# Side-chain replacements in a minibinder against a thioesterase

The starting design is a 63-residue minibinder modelled against a bacterial acyl-CoA thioesterase of the YbgC/FadM family.

Target: MQIRVYYEDTDAGGVVYYANYLKYFERGRTEFFRERGLEVASYAAAGVLFVVAHAEIDYRLAARYNDLLDMETEVVDFSRASLTFSHVIRLHDTEKVAAEGWVRLVCVDERFKPIRLPEEIIKIVTKIC

Starting design: GRYAEDDSAEARAIRRELREQFKETLREEFGIPPDDEDAFAFVDVVVFRLPDGRTVVVDFRRR

Predicted starting complex, target first:
């Protein structure tokens, strides 16, 4: 997926905030599900949330206002109640990695208590993993 | 533990800032009230590896 950097993503110097890459990662995960016929908002409406429990992010190069970024998002592991995604963000039309990492999400209810992944998601990630 | 960690005053300031940015991101994403800290009980560790080679660990299981 492609991301344009806007000023809302950046500090006063036009450099993307480190934590803002987590918002980019979240967009990638949302599109990962959408491409597979799953709407994240439908799960949220049913009280099924996917929250970040662990993340490791390597920041390689600063991204700046008006940069065009390409992001790849993949599921790399899962459990009964969790998903692990890898994310790689590159500067568009280059092989240069701006940021990369992985994020473990836990499936929780509206009280943030762990619950089992929806069966549709288990079926999808079982084919990948 | 498992992650190398810099404990300089500069690193502590960065860690504090990244912790607050991460919490704010989650509060916005999930509609978490500003005074609800129990919503972060499931978070264990967030590791930021910076371009200058520093590793900043935000450990929600520790203070």
């Amino acid at each position: 997926m492609q991301i344009r950097v806007y000023y809302e993503d950046t500090d006063a110097g036009g450099v993307v905030y480190y934590a803002n890459y987590l918002k980019y990662f979240e967009r990638g995960r949302t599109e990962f599900f959408r491409e597979r016929g799953l709407e994240v908002a439908s799960y949220a409406a049913a009280g099924v949330l996917f929250v970040v429990a662990h993340a490791e992010i390597d920041y390689r190069l600063a991204a700046r206002y008006n940069d065009l970024l390409d992001m790849e998002t993949e599921v790399v592991d899962f459990s009964r109640a969790s998903l692990t995604f890898s994310h790689v963000i590159r500067l568009h039309d280059t092989e240069k990695v701006a940021a990369e990492g992985w994020v473990r999400l836990v499936c929780v209810d509206e009280r943030f208590k762990p619950i089992r992944l929806p069966e549709e998601i288990i079926k999808i990630v079982t084919k990948i993993c | 533990g498992r992650y190398a960690e810099d404990d300089s005053a500069e690193a502590r300031a960065i860690r504090r800032e990244l912790r607050e940015q991460f919490k704010e991101t989650l509060r916005e994403e999930f509609g978490i009230p500003p005074d609800d800290e129990d919503a972060f009980a499931f978070v264990d560790v967030v590791v930021f590896r910076l371009p200058d080679g520093r590793t900043v660990v935000v450990d929600f299981r520790r203070r």

The binder's first strand pairs with a target strand, within a run of backbone hydrogen bonds spanning the target's Ala53 to Tyr59. Its first helix lies across the target's Tyr18, Leu22, Lys23 and Val52, while nearby loop residues reach the target's Phe112.

All structures and binding outcomes here are computed predictions, with no affinity measurements behind them. Each step alters a binder residue in the reference, meaning the best design so far.

## Step 1: Val47Ala

Val47, in the binder's strand, makes backbone hydrogen bonds to the target's Ala55 and Ile57 and rests against Glu56. With alanine, predicted affinity decreases, and no reliable pose emerges. Branched valine suits strands better than alanine does, so the pairing may be less stable.

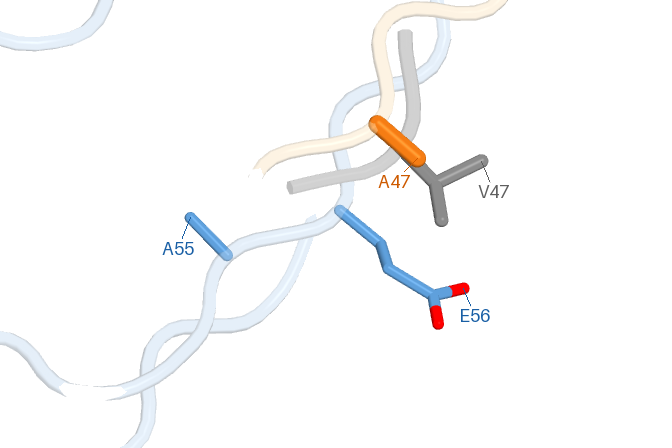
Val47Ala near the target's Ala55 and Glu56, with the old side chain gray, the new one orange and target residues blue. Dashes in these pictures mark polar contacts in a single prediction; the description keeps to bonds found in a majority of the models.

## Step 2: Ile14Leu

Ile14 sits in the first helix and makes no lasting contact with the target. With leucine, the modelled interface improves greatly, and this becomes the reference.

Leu14 also stays clear of the target, but the binder's Phe42, Val46 and Leu50 gain contacts with the target's Pro114, Ala55 and Tyr59, respectively. Leucine favors helices more than isoleucine, so it may help indirectly by settling the fold.

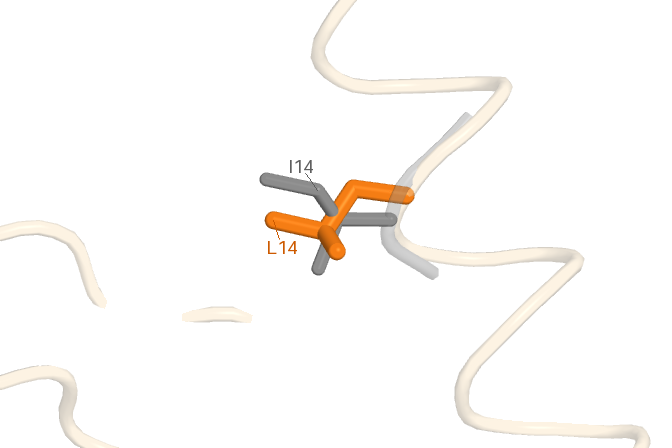
Ile14Leu, with no target residue near enough to be drawn.

## Step 3: Phe42Val

In the reference, the loop residue Phe42 touches the target's Val108, Phe112 and Pro114. The valine variant is predicted to bind much more tightly and is carried forward alongside Leu14.

Val42 meets the target's Val51 and Pro114. The binder's helix contacts also shift: Thr25 gains the target's Ala19, Leu26 trades Val52 for Val51, and Phe30 trades Phe50 for Leu49. A smaller nonpolar group plausibly lets the helix seat better.

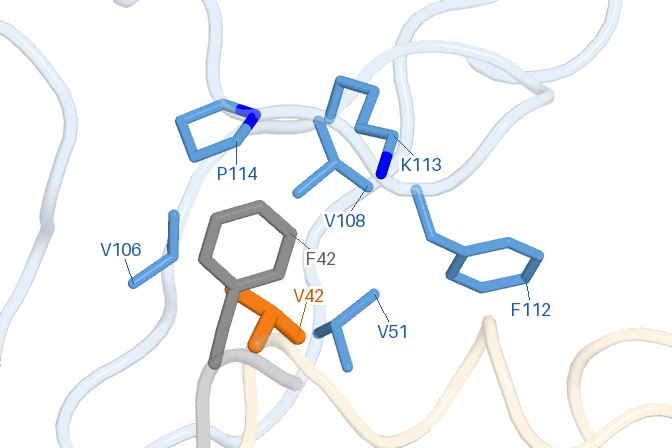
Phe42Val among the target's Val51, Val108, Phe112 and Pro114.

## Step 4: Phe22Tyr

Phe22 extends from the first helix onto the target's Leu22 and Val52. Tyrosine is strongly disfavored by the calculation, which yields no trustworthy pose. The added hydroxyl probably finds neither room nor a hydrogen-bond partner in this nonpolar patch.

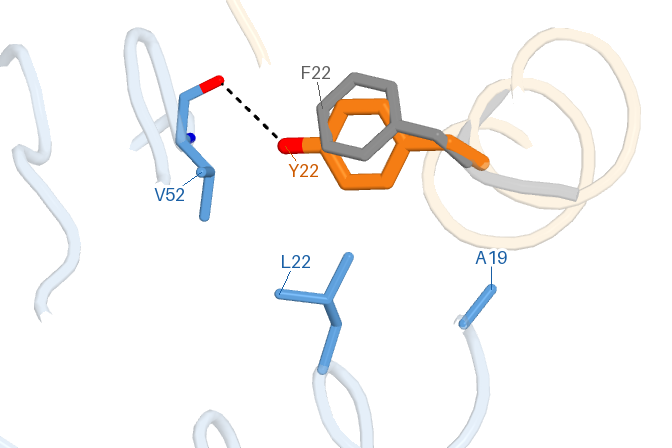
Phe22Tyr beside the target's Ala19, Leu22 and Val52.

## Step 5: Val45Thr

Val45 joins the strand pairing through a backbone hydrogen bond to the target's Ala55. Threonine leaves predicted affinity essentially unchanged, so valine stays.

Thr45 keeps that bond and adds hydrogen bonds to the target's Ala53 and His54, while the binder's Tyr3 loses its bond to the target's Glu56. The similar branched shape may explain the tolerance, and the extra bonds bring no net gain.

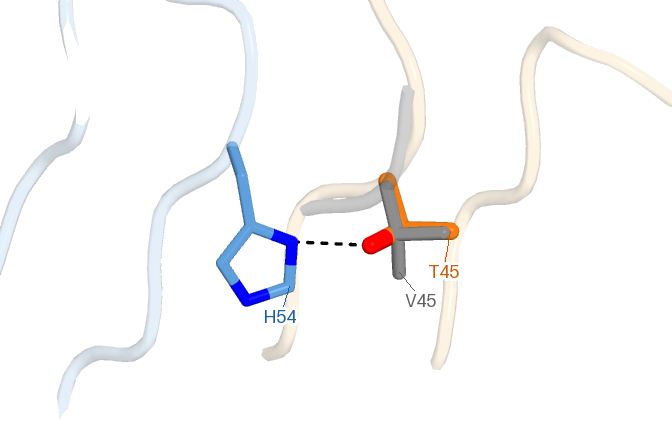
Val45Thr next to the target's His54.

## Step 6: Phe30Tyr

Phe30, late in the first helix, nestles against the target's Leu49, Val51 and Phe112. The tyrosine variant underperforms badly in silico.

Tyr30 hydrogen-bonds to the backbone of the target's Phe50 and touches Phe50 and Val51, but leaves Leu49 and Phe112. Satisfying the hydroxyl seems to draw the ring out of a better hydrophobic seat.

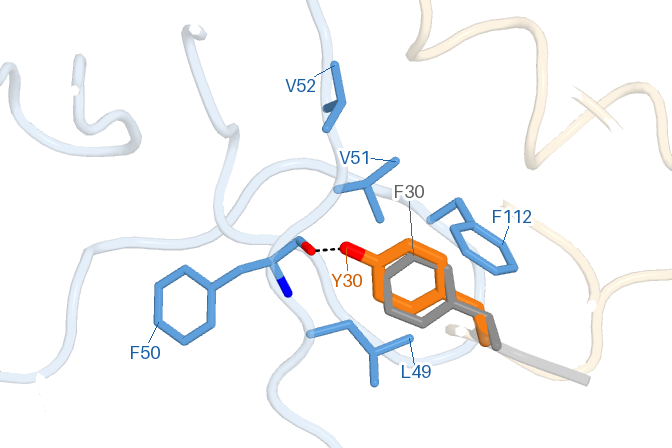
Phe30Tyr with the target's Leu49, Phe50, Val51 and Phe112.

## Step 7: Val43Ala

Val43, in the loop before the strand, only grazes the target's Val52 and Ala53. With alanine, the modelled interface deteriorates sharply, and no dependable pose remains. Such light contact does not explain the loss, so valine may instead support the binder's own shape.

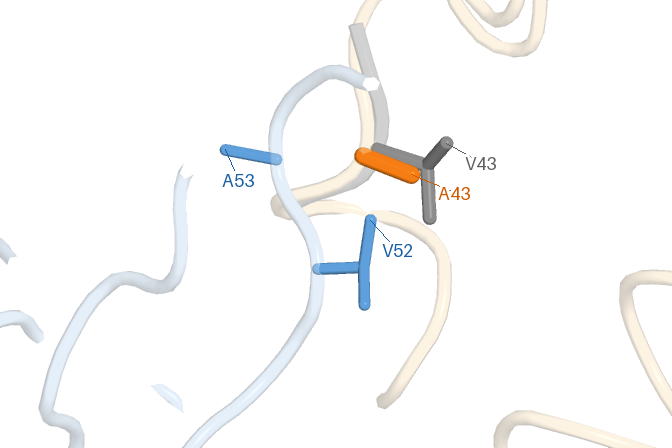
Val43Ala near the target's Val52 and Ala53.

## Step 8: Glu29Leu

Glu29, on the first helix, lies close to the target's Glu26, which is also negative. Leucine performs about equally in silico and is not kept.

Leu29 leans against the target's Lys23 and Glu26, while the binder's Leu26 loses the target's Val51. Either the repulsion costs little or the altered packing offsets its removal.

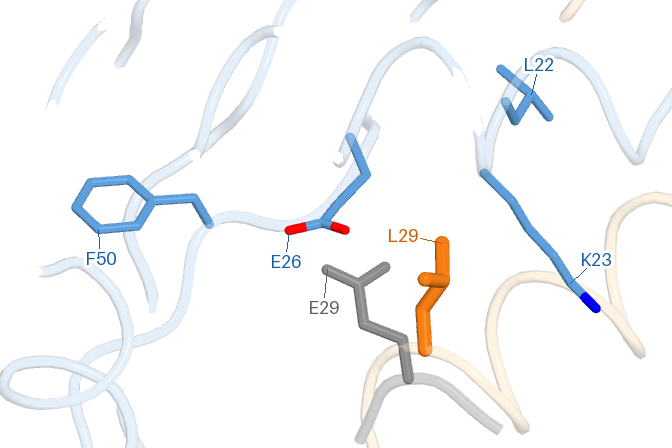
Glu29Leu facing the target's Lys23 and Glu26.

## Step 9: Phe48Tyr

Phe48 projects from the strand toward the target's Tyr18 and Tyr59. Adding a hydroxyl makes predicted affinity decrease steeply.

Tyr48 retains the target's Tyr59 but loses Tyr18, and the binder's Thr25 parts from the target's Ala19. The longer, more polar side chain probably fits this aromatic site poorly.

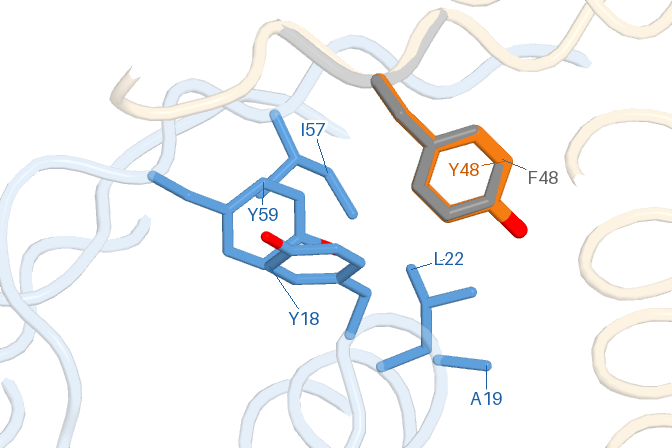
Phe48Tyr near the target's Tyr18, Leu22, Ile57 and Tyr59.

## Step 10: Arg49Ile

Arg49 forms salt bridges with the target's Glu56 and Asp58, while its backbone pairs with Ile57 and Tyr59. The isoleucine variant is predicted to bind far more weakly.

Ile49 preserves the backbone bonds and touches both acids without pairing with their charges. The binder's Thr25, Leu26 and Phe30 also lose contacts. A nonpolar group may sit poorly against this acidic surface, though this replacement alone cannot show that positive charge is required.

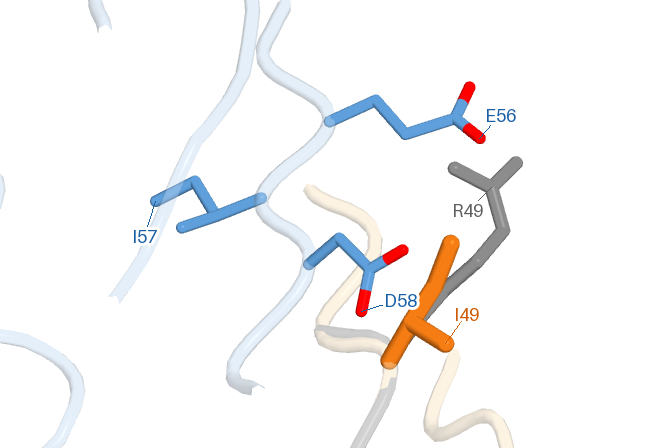
Arg49Ile opposite the target's Glu56, Ile57 and Asp58.

## Step 11: Ile32Ser

Ile32, in the loop after the first helix, lies against the target's Phe112. With serine, the design is heavily disfavored by the calculation.

Ser32 makes no persistent target contact, and the binder's Thr25, Leu26 and Phe48 shed contacts too. A small polar side chain likely cannot cover the target's aromatic ring as isoleucine does.

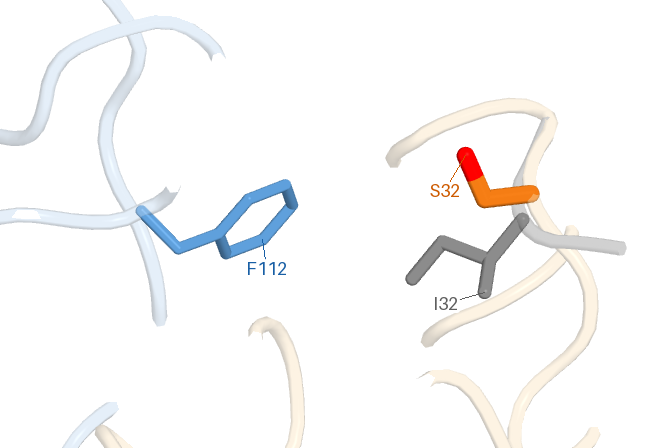
Ile32Ser beside the target's Phe112.

## Step 12: Leu18Glu

Leu18, on the first helix, touches the target's Tyr18. Glutamate makes the modelled interface deteriorate severely, leaving no credible pose. Burying a carboxylate against an aromatic ring would mean stripping away its water, a likely cause.

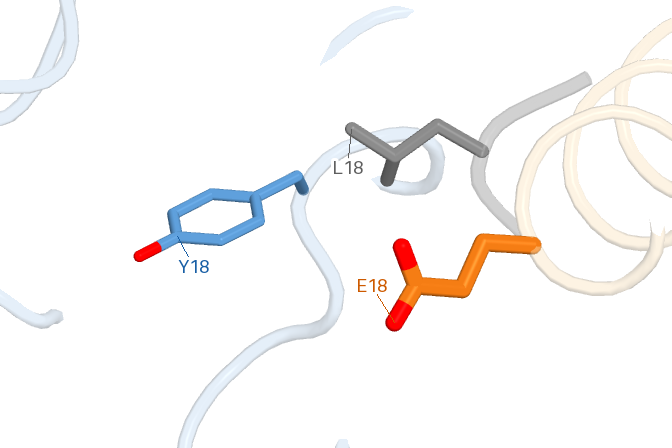
Leu18Glu by the target's Tyr18, with the variant superimposed on the reference's pose.

## Step 13: Asp44Glu

Asp44, just before the strand, bonds to the backbone of the target's Ala53, hydrogen-bonds to His54 and forms a salt bridge with Arg104. With glutamate, predicted affinity decreases markedly.

Glu44 keeps the backbone bond and the salt bridge but loses the bond to the target's His54. The charge is the same, so the extra methylene probably spoils the geometry.

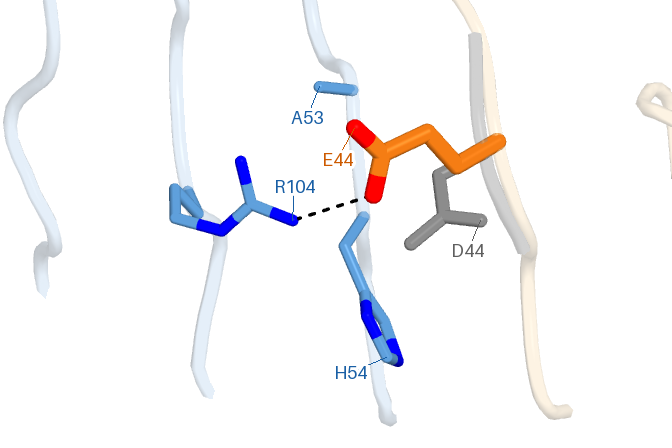
Asp44Glu with the target's Ala53, His54 and Arg104.

## Step 14: Glu29Asp

The reference still has Glu29 near the target's Glu26. The aspartate variant underperforms by a wide margin in silico.

Asp29 remains near the like charge, and the binder's Thr25 loses the target's Ala19. Aspartate is a poorer helix former than glutamate or leucine, which may explain the difference.

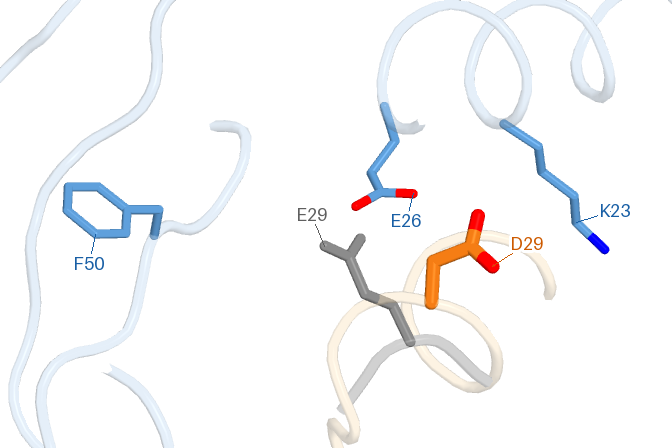
Glu29Asp near the target's Lys23, Glu26 and Phe50.

## Step 15: Leu26Lys

Leu26 reaches from the first helix to the target's Val51. With lysine, the binder is predicted to bind much more weakly.

Lys26 merely brushes the target's Val51 and Val52, and the binder's Phe30 loses the target's Phe112. The charged tip presumably avoids this greasy surface, loosening the packing around it.

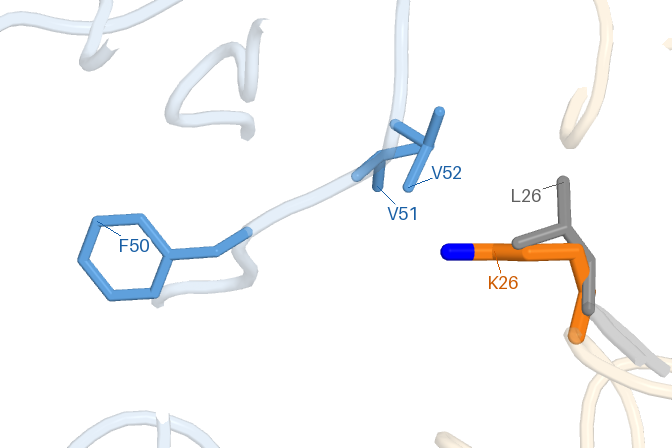
Leu26Lys beside the target's Phe50, Val51 and Val52.

## Step 16: Arg49Asp

Arg49 faces the target's Glu56 and Asp58 and pairs with their charges. Reversing its charge leaves the modelled interface about as good, and arginine is retained.

Asp49 keeps the backbone bonds to the target's Ile57 and Tyr59 and still touches Asp58. The salt bridges therefore look dispensable. Since aspartate is tolerated and isoleucine is not, polarity may matter more than charge, though the contacts do not settle this.

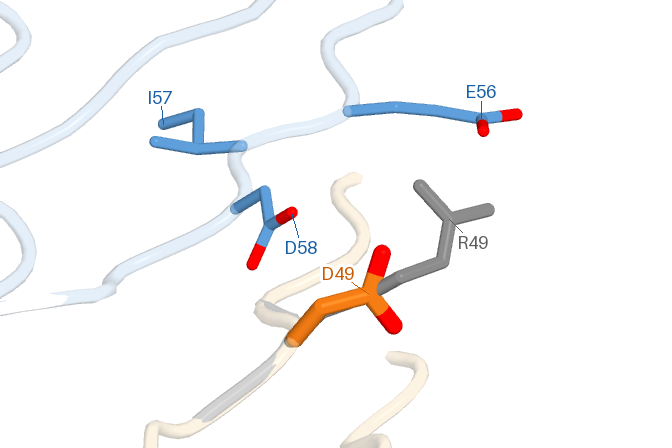
Arg49Asp opposite the target's Glu56, Ile57 and Asp58.

## Step 17: Gln21Phe

Gln21, on the first helix, touches the target's Tyr17 and Ala19 and hydrogen-bonds to the Ala19 backbone. The calculation strongly disfavors phenylalanine here.

Phe21 contacts the target's Ala19, Asn20 and Lys23 but cannot form that bond. The binder's Leu18 loses the target's Tyr18, and its Glu28 loses a salt bridge to the target's Lys23, suggesting that the ring displaces the helix.

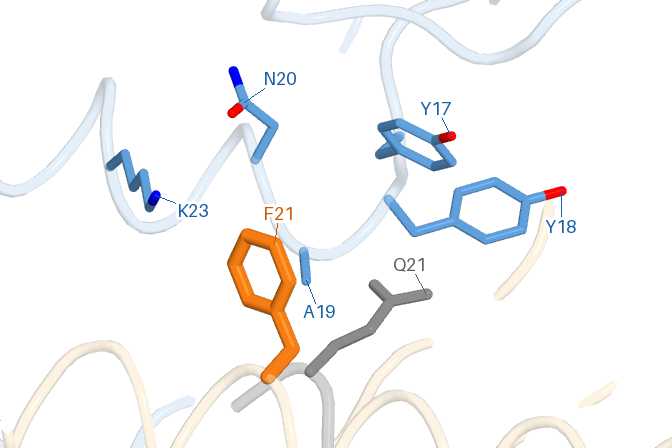
Gln21Phe among the target's Tyr17, Ala19, Asn20 and Lys23.

## Step 18: Leu50Pro

Leu50, near the end of the strand, rests on the target's Tyr18. With proline, predicted affinity decreases drastically, and the pose becomes too uncertain to read. Proline restricts the backbone and lacks an amide hydrogen, so it probably distorts the strand as well as removing leucine's reach.

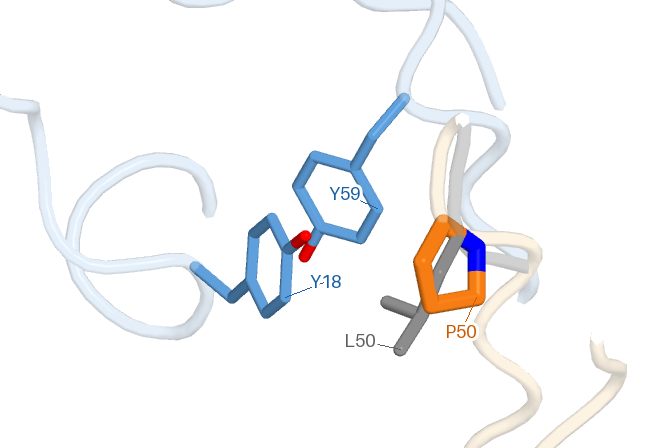
Leu50Pro near the target's Tyr18 and Tyr59.

## Step 19: Glu29Val

Glu29 again starts beside the target's negative Glu26. The valine variant underperforms in silico.

Val29 scarcely reaches the target's Lys23 and Glu26, and the binder's Phe30 loses the target's Leu49 and Phe112. Across this position, helix preference fits better than charge as an explanation: glutamate and leucine suit helices, whereas valine and aspartate do so less well.

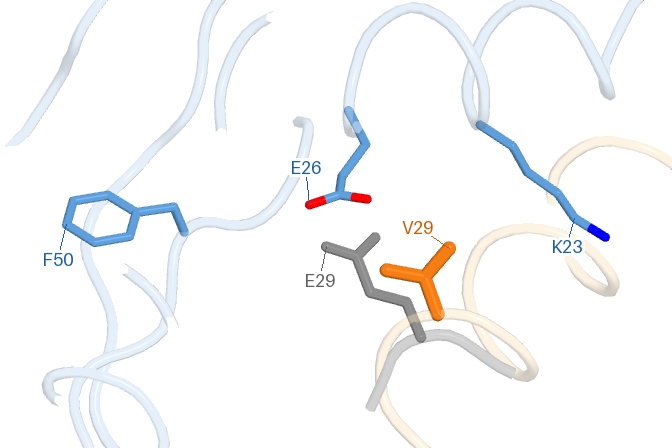
Glu29Val near the target's Lys23, Glu26 and Phe50.

## The resulting design

The best design combines Ile14Leu and Phe42Val. It is strongly favored by the calculation over the start, and its interface is modelled with confidence.

Final design: GRYAEDDSAEARALRRELREQFKETLREEFGIPPDDEDAFAVVDVVVFRLPDGRTVVVDFRRR

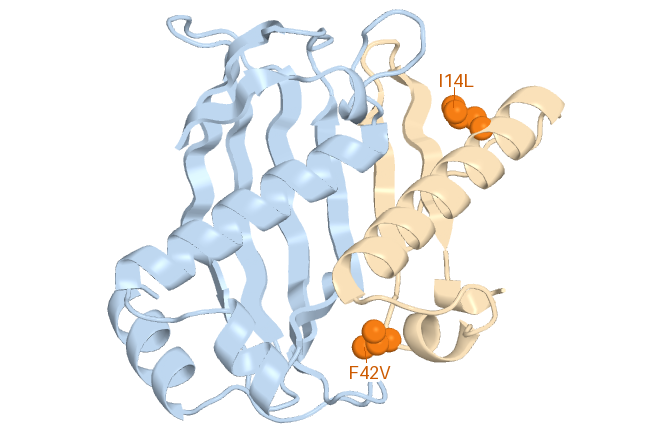
The whole final complex, with the target pale blue, the binder pale orange and the side chains that differ from the start as orange spheres.

## What this target wants from a binder

The predictions favor a strand paired with the target's Ala53 to Tyr59, with valine at binder position 47 and valine or threonine at 45. Nonpolar side chains carry much of the remaining interface. The binder's Leu18, Phe48 and Leu50 gather at the target's Tyr18, and its Phe22 covers the target's Leu22 and Val52. Its Leu26, Phe30, Ile32 and compact Val42 share the patch around the target's Val51, Phe112 and Pro114.

Among the binder's polar positions, the predictions favor Gln21 for its bond to the target's backbone and the short Asp44 for the target's His54 and Arg104. Binder position 49 accepts arginine or aspartate, and position 29 accepts helix-friendly glutamate or leucine. Leu14 and Val43 appear to matter through the binder's own fold.

They disfavor hydroxyls on the binder's interface phenylalanines, charged or small polar groups at its hydrophobic contacts, a bulky ring at position 21 or 42, isoleucine at 49, and residues ill suited to the local helix or strand.